# Substitutions in a nanobody designed against NifT

The target was the nitrogen fixation protein NifT from Pseudomonadota.

Target sequence: MPEVILRRNAQGTLLCYVAKRDLEAAVVAMEHDAEDRWGGTLSLANGERFFIEPRSSRPALPVTLRANKV

Starting nanobody, numbered sequentially rather than by an antibody scheme: QVQLVESGGGLVQAGGSLRLSCAASESFSSIRAMGWFRQAPGPEREFVATIDFVERKDYYRNSVKGRFTISRDNAKNTVYLQMNNMKPEDTAVYYCAAVRLVGGGLTNAKWYWGQGTQVTVSS

Here is the predicted structure of the unmutated complex.
């Protein structure tokens, strides 16, 4: 199962590190990004897309999550 | 609405070069990221190269690194893909793509696609 690390940089940009590729790219689209629903499909600036199981609250960052490439 | 118009496709011999252009109908200041995808018969569209206009970072598919270069001309609202040392496996329809964030939120992303331009590399 691929793992990703989500973090914010100093400018507030949400970045996604894809451990298998040793590569980090900005998240440019996210299905759910609310206090009471967070996750789903993410789209990265490098053209890759991942699915993260939606959860009922926004996690503290940085966070390591399992993500399925879609 | 962002309209994307590709040009520059065609037939090239292996080892040759070709330059694709994608003109956007709006200024790049309204566009988060822009780039190229391609589709050969069979598989889904695959990522080729993108520019992140905010993080100012370029990304490439591993099989094209060192051969392809993505670039932009802000005055013409145009993104280019310089394709050098082309191989038969680069044969595909190349699509320009852009993503805009309406209101700055990630859930407000809107994707735009060009109509595609054929690139054929003969051996």
């Amino acid at each position: 199962m691929p793992e990703v690390i989500l973090r914010r940089n100093a400018q507030g940009t949400l970045l996604c590190y894809v451990a298998k590729r040793d590569l980090e790219a900005a998240v440019v689209a996210m299905e759910h990004d609310a206090e009471d629903r967070w996750g789903g499909t993410l789209s990265l600036a490098n053209g890759e897309r991942f699915f993260i199981e939606p959860r009922s609250s926004r996690p503290a960052l940085p966070v390591t999550l399992r993500a399925n490439k879609v | 609405q962002v309209q994307l118009v590709e040009s520059g496709g065609g037939l090239v011999q292996a080892g040759g070069s070709l330059r694709l252009s994608c003109a956007a109908s709006e200024s790049f200041s309204s566009i988060r990221a822009m780039g190229w995808f391609r589709q050969a018969p069979g598989p889904e569209r695959e990522f080729v190269a993108t520019i992140d206009f905010v993080e100012r970072k370029d990304y490439y598919r591993n099989s094209v690194k060192g051969r392809f270069t993505i670039s932009r001309d802000n005055a013409k609202n145009t993104v280019y893909l310089q394709m050098n040392n082309m191989k038969p496996e680069d044969t595909a329809v190349y699509y320009c793509a852009a993503v805009r964030l309406v209101g700055g939120g990630l859930t407000n992303a809107k994707w735009y696609w060009g109509q595609g331009t054929q690139v054929t590399v003969s051996s």

All structures and binding outcomes here were computed predictions, and none came from an assay.

## Step 1: V99P and T107G

With V99P and T107G, binding was predicted to be compromised relative to the starting design, which remained the baseline. In the binder's CDR3, Val99 had rested against target Val28, and Thr107 against target His32 and Asp33. The variant could not be placed reliably, so its contacts were unknown. Stiffening one part of the loop while loosening another may have changed its shape.

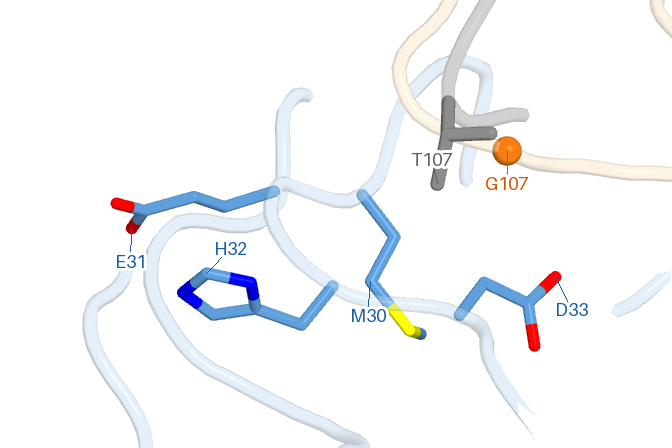
T107G near target Met30, Glu31, His32 and Asp33, with the old side chain in gray, the new one in orange and target residues in blue. The close-ups each come from a single predicted structure, whose polar contacts are dashed; the description keeps to bonds found in a majority of the models.

## Step 2: E55T and L106M

Under E55T and L106M, the modelled interaction was disfavoured. Glu55 in CDR2 had hydrogen-bonded to target Asn9 and Thr13, while Leu106 in CDR3 lay along target Val27 through Met30. No dependable pose emerged. Threonine may have been too short to keep those bonds, or flexible methionine may have fitted less snugly than leucine.

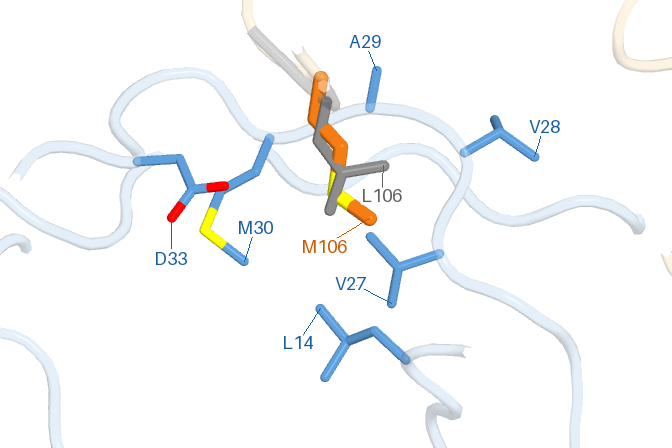
L106M beside target Val27, Val28, Ala29 and Met30.

## Step 3: R32P and K57Q

The predicted affinity of the R32P and K57Q variant sank far below the baseline. Arg32 in CDR1 had leaned on target Val28, and Lys57 in CDR2 had hydrogen-bonded to the backbone of target Glu24. The new contacts were uncertain, but proline could have distorted CDR1, and glutamine lacked lysine's reach and charge.

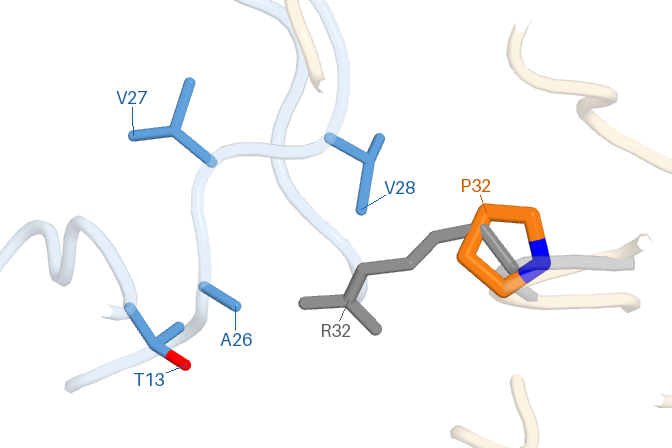
R32P overlaid on the baseline pose, near target Ala26, Val27 and Val28.

## Step 4: T50D, K57Y and Y59W

The T50D, K57Y and Y59W mutant was computed to be strongly affinity-reducing. Binder Thr50 and Lys57 had bonded to the target backbone at Ala45 and Glu24, respectively, while binder Tyr59 covered target Ala25, Ala45 and Asn46. With no trustworthy pose, one possible reading was that aspartate put a charge where a hydroxyl belonged while the larger rings crowded CDR2.

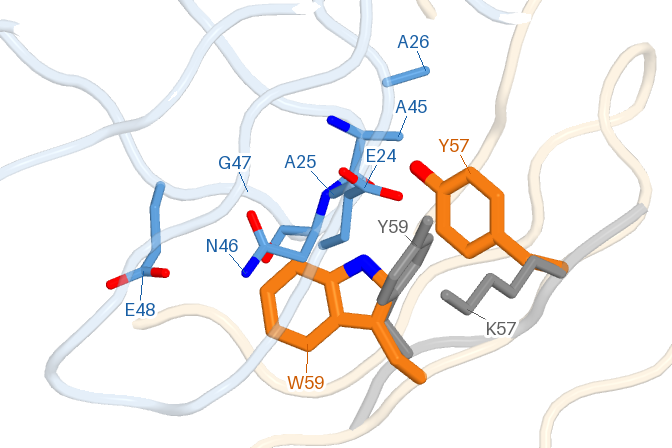
Y59W and K57Y overlaid on the baseline pose, near target Glu24, Ala25, Ala45 and Asn46.

## Step 5: Y59K and L106F

Making Y59K and L106F was expected to compromise binding severely. Binder Tyr59 had covered target Ala25, Ala45 and Asn46, and binder Leu106 the nonpolar stretch from target Val27 to Met30. The variant's placement was unresolved. Lysine may have been a poor substitute for a flat ring, and phenylalanine may have been too bulky.

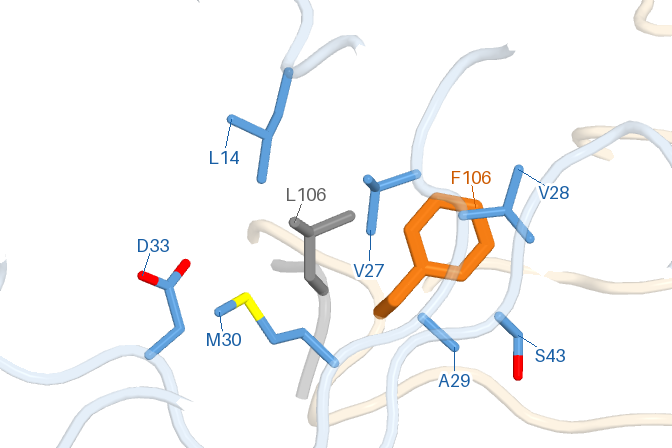
L106F overlaid on the baseline pose, beside target Val27 through Met30.

## Step 6: R32Y and L106I

Under R32Y and L106I, the predicted interaction was heavily disfavoured. Both original binder residues had touched target Val28, and Leu106 had also made a backbone-to-backbone hydrogen bond with target Met30. Isoleucine's branch near the main chain might have disturbed that pairing, but there was no reliable pose, and the tyrosine could equally have been responsible.

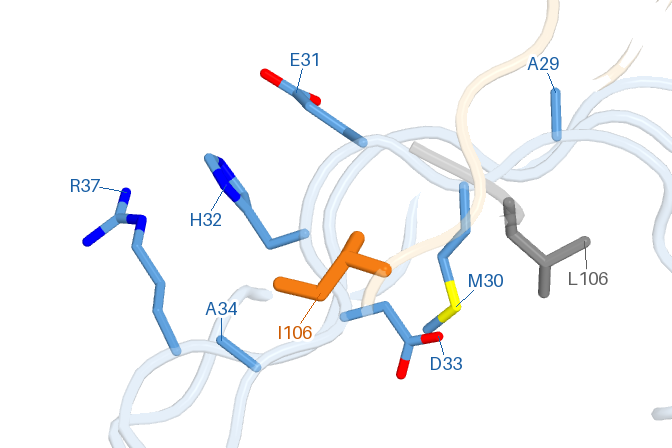
L106I overlaid on the baseline pose, near target Ala29 through Ala34.

## Step 7: R32E, D52N and Y59I

With R32E, D52N and Y59I, modelled affinity fell below the baseline. Binder Arg32 had contacted target Val28, while binder Asp52 and Tyr59 both met target Ala45. The substitutions reversed one charge, removed another and took away an aromatic ring. Without a settled pose, the contacts could not show which mattered.

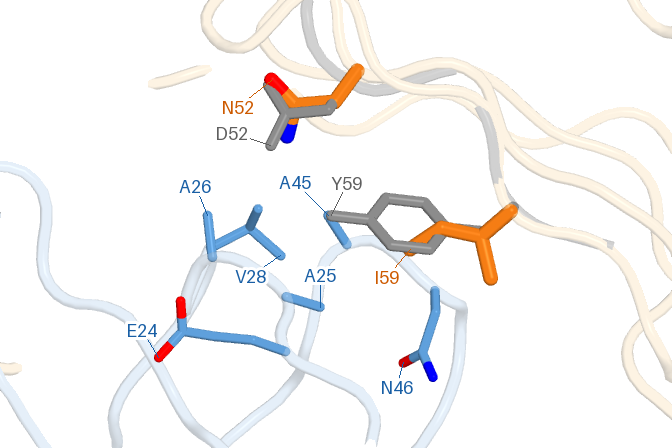
Y59I and D52N overlaid on the baseline pose, near target Ala25, Ala45 and Asn46.

## Step 8: R32V, T50H and W111A

The prediction classed R32V, T50H and W111A as sharply affinity-reducing. Binder Arg32 and CDR3 Trp111 had both pressed against target Val28, and binder Thr50 had bonded to the backbone of target Ala45. No convincing complex resulted. The smaller side chains plausibly left Val28 less covered, and histidine may not have fitted in threonine's space.

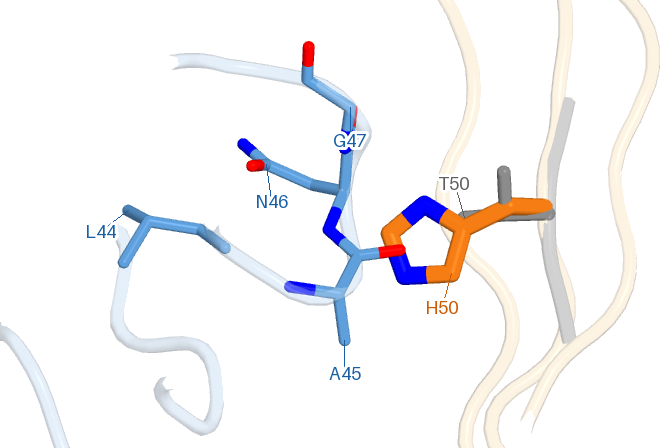
T50H overlaid on the baseline pose, beside target Leu44 through Gly47.

## Step 9: T50H, E55H and W111S

With T50H, E55H and W111S, binding was predicted to suffer badly. Binder Thr50 had hydrogen-bonded to target Ala45, binder Glu55 to target Asn9 and Thr13, and binder Trp111 had covered target Val28. The new geometry was uncertain. The histidines may have held their polar atoms in unsuitable places, while serine offered little nonpolar surface.

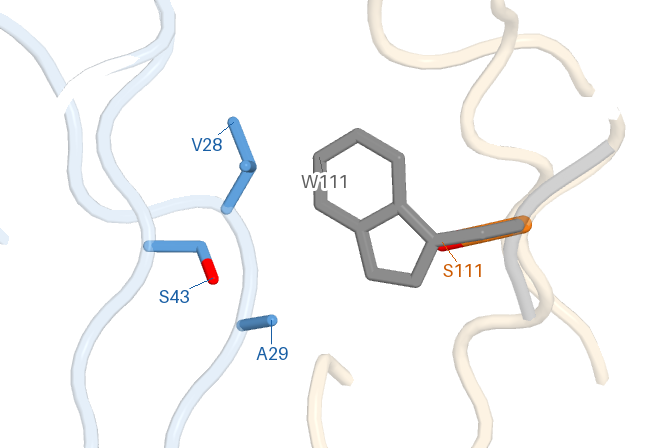
W111S overlaid on the baseline pose, near target Val28, Ala29 and Ser43.

## Step 10: E55H, V99W and L106I

Under E55H, V99W and L106I, the computed interaction was strongly disfavoured. Binder Glu55 had reached target Asn9 and Thr13, while binder Val99 and Leu106 shared target Val28. Tryptophan might have overfilled the space around that valine, although an unreliable pose and simultaneous changes left the cause open.

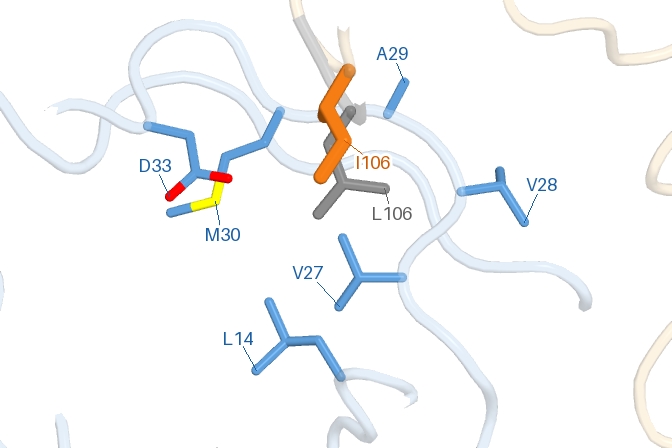
L106I overlaid on the baseline pose, near target Leu14 and Val27 through Met30.

## Step 11: E55D, Y59W and L106I

The expected affinity of the E55D, Y59W and L106I variant dropped far below the baseline. Each substitution kept its chemical class, yet no credible pose survived. Aspartate may have fallen short of target Asn9 and Thr13, or the reshaped side chains may have fitted poorly around target Ala45 and Met30.

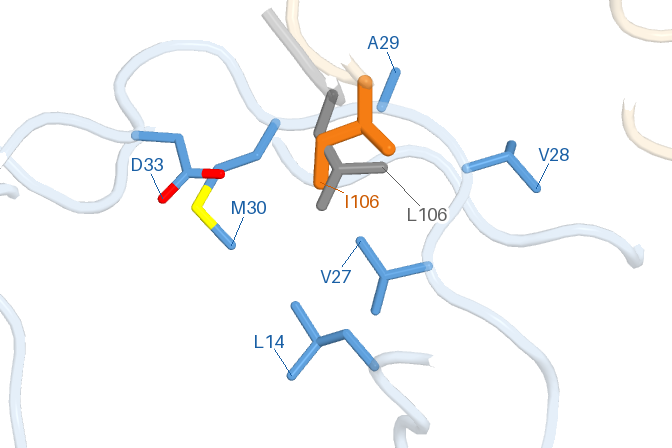
L106I beside target Val27 through Met30 and Asp33.

## Step 12: R32K and V99P

The R32K and V99P mutant was modelled as strongly affinity-reducing. Both binder positions had contacted target Val28, and neither replacement could be located with confidence. Keeping the positive charge was not enough in this pairing. Arginine's shape may have mattered, or proline may have disrupted the base of CDR3.

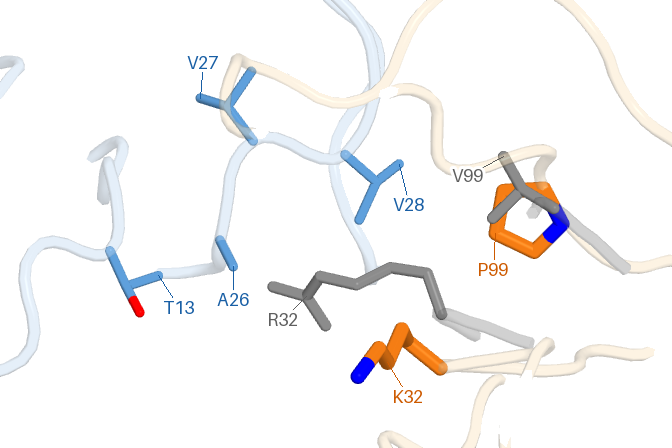
R32K and V99P overlaid on the baseline pose, near target Ala26, Val27 and Val28.

## Step 13: R32W, D52W and E55S

Introducing R32W, D52W and E55S was predicted to weaken binding greatly. Binder Arg32 and Asp52 had sat against target Val28 and Ala45, respectively. The model gave no firm placement. The tryptophans may have been too large there, and serine probably could not span the gap to target Asn9 and Thr13.

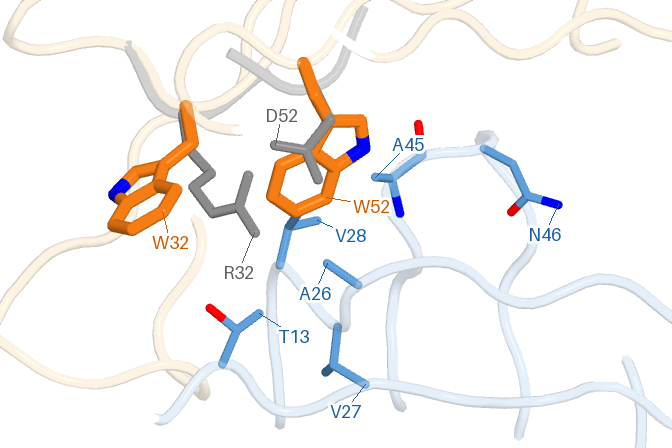
D52W and R32W overlaid on the baseline pose, near target Val28, Ala45 and Asn46.

## Step 14: D52R, L101S and W111Y

Under D52R, L101S and W111Y, the modelled interaction was much less favourable. Binder Asp52 had met target Ala45, while in CDR3 Trp111 rested on target Val28 and Leu101 only grazed it. The new contacts were unresolved, leaving both the bulky charge reversal and the reduced nonpolar surface as possible causes.

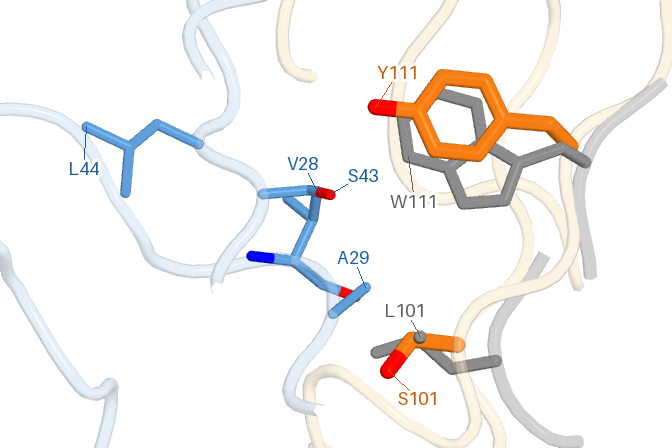
W111Y and L101S overlaid on the baseline pose, near target Val28, Ala29 and Ser43.

## Step 15: R32K, T50V and A109P

With R32K, T50V and A109P, predicted affinity sank far below the baseline, still the starting design. The original residues had contacted target Val28, Ala45 and Ala29, respectively. No reliable pose was found, but valine lacked the hydroxyl that binder Thr50 offered the target backbone, and proline may have bent CDR3.

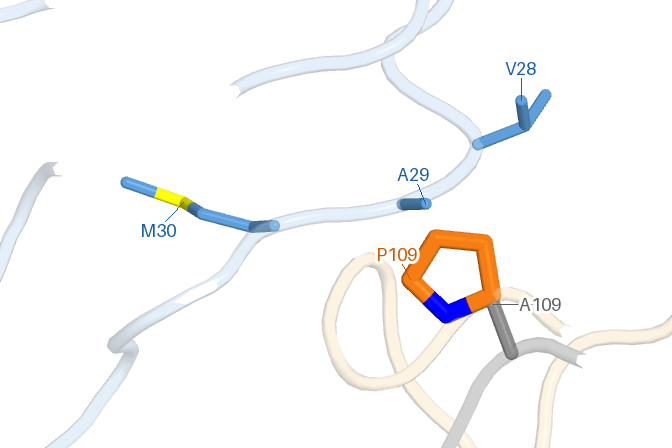
A109P overlaid on the baseline pose, beside target Val28, Ala29 and Met30.

## Step 16: T107S and A109L

The T107S and A109L mutant was computed to be affinity-enhancing and became the baseline. In CDR3, Thr107 had rested against target His32 and Asp33, whereas Ser107 hydrogen-bonded to the Asp33 backbone. Binder Leu109 kept alanine's contact with target Ala29 using a larger nonpolar side chain.

Elsewhere, binder Tyr59 gained a hydrogen bond to the backbone of target Glu24. Binder Leu106 left target Val28, and its backbone gained a bond to target Asp33. The pair may have seated the loop better for hydrogen bonding, though neither substitution could be credited alone.

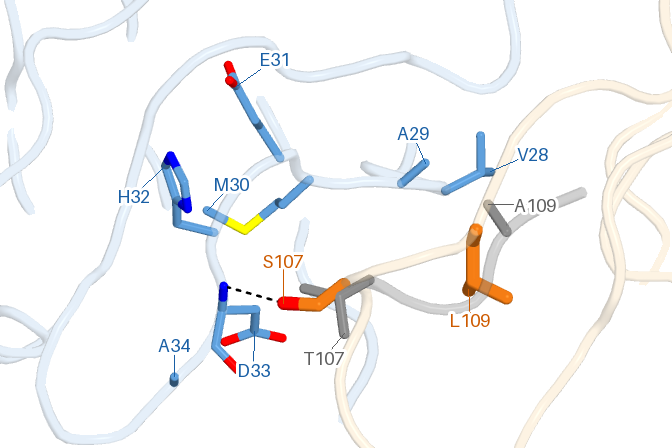
T107S and A109L along target Val28 through Ala34.

## Step 17: F28L, A33V and K110P

Adding F28L, A33V and K110P was predicted to improve binding, and all three were carried forward. In CDR1, Ala33 had made no persistent contact, but Val33 reached target Val28 and Ala45, plausibly filling a small nonpolar gap. Binder positions 28 in CDR1 and 110 in CDR3 had no lasting target contact before or after.

Binder Asn108 gained a backbone-to-backbone hydrogen bond with target Met30 and a bond to the backbone of target Glu31, while binder Trp111 came off target Val28. Pro110 may have helped shape CDR3, but its contribution could not be separated from those of Val33 and Leu28.

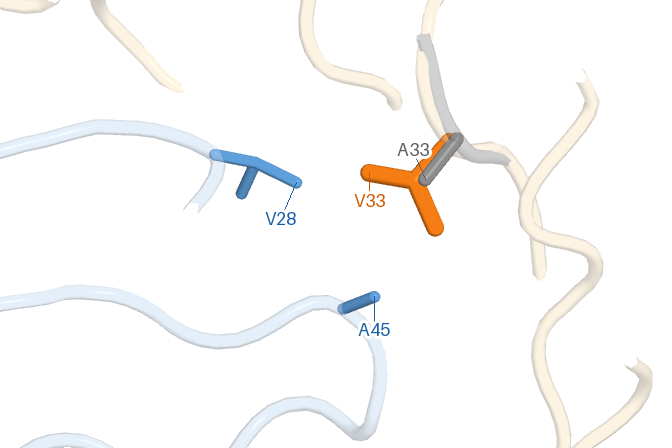
A33V beside target Val28 and Ala45.

## Step 18: V54Y and S107N

Under V54Y and S107N, the predicted interaction was disfavoured, and neither was kept. Val54 in CDR2 had only brushed target Thr13, and the larger tyrosine merely skimmed target Gln11 and Thr13. Binder Asn107 retained serine's bond to the backbone of target Asp33. Next to it, Leu106 regained target Val28 but stopped packing against Asp33. That suggested a small loop shift, though the contacts did not clearly explain the loss.

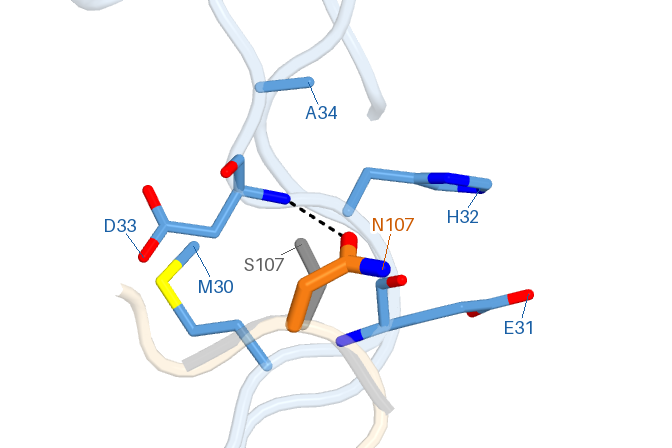
S107N near target Met30 through Ala34.

## The resulting design

The best design came from step 17 and carried F28L, A33V, T107S, A109L and K110P. Its predicted binding was far better than that of the start, with moderate confidence in the modelled interface.

Final sequence: QVQLVESGGGLVQAGGSLRLSCAASESLSSIRVMGWFRQAPGPEREFVATIDFVERKDYYRNSVKGRFTISRDNAKNTVYLQMNNMKPEDTAVYYCAAVRLVGGGLSNLPWYWGQGTQVTVSS

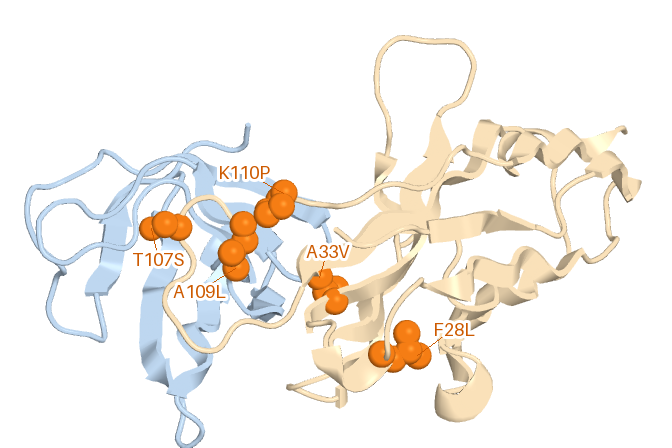
The whole final complex, with the target in pale blue, the binder in pale orange and side chains that differ from the start as orange spheres.

## What NifT wanted from a binder

The predictions favoured a CDR3 lying along target Val27 through Asp33, combining nonpolar packing with hydrogen bonds to the target backbone. Binder Leu106 and Leu109 supplied aliphatic surface, while small polar Ser107 and Asn108 joined the Leu106 backbone in hydrogen bonding. Compact valines at binder positions 33 and 99 met target Val28 alongside binder Arg32. Binder Trp111 ended up touching and hydrogen-bonding to target Ser43.

In CDR2, the favoured side chains were the originals: the Thr50 hydroxyl and short Asp52 at target Ala45, the long Glu55 carboxylate at target Asn9 and Thr13, and Lys57 and aromatic Tyr59 at the backbone of target Glu24. Framework Phe37 and Phe47 covered target Gly47 and Asn46, respectively.

The predictions disfavoured combinations that put proline or larger aromatics at contact positions, shrank binder Trp111, or replaced binder Arg32, Leu106 or the CDR2 contacts, even conservatively. Because every step bundled substitutions, those cautions applied to the combinations rather than to any single change.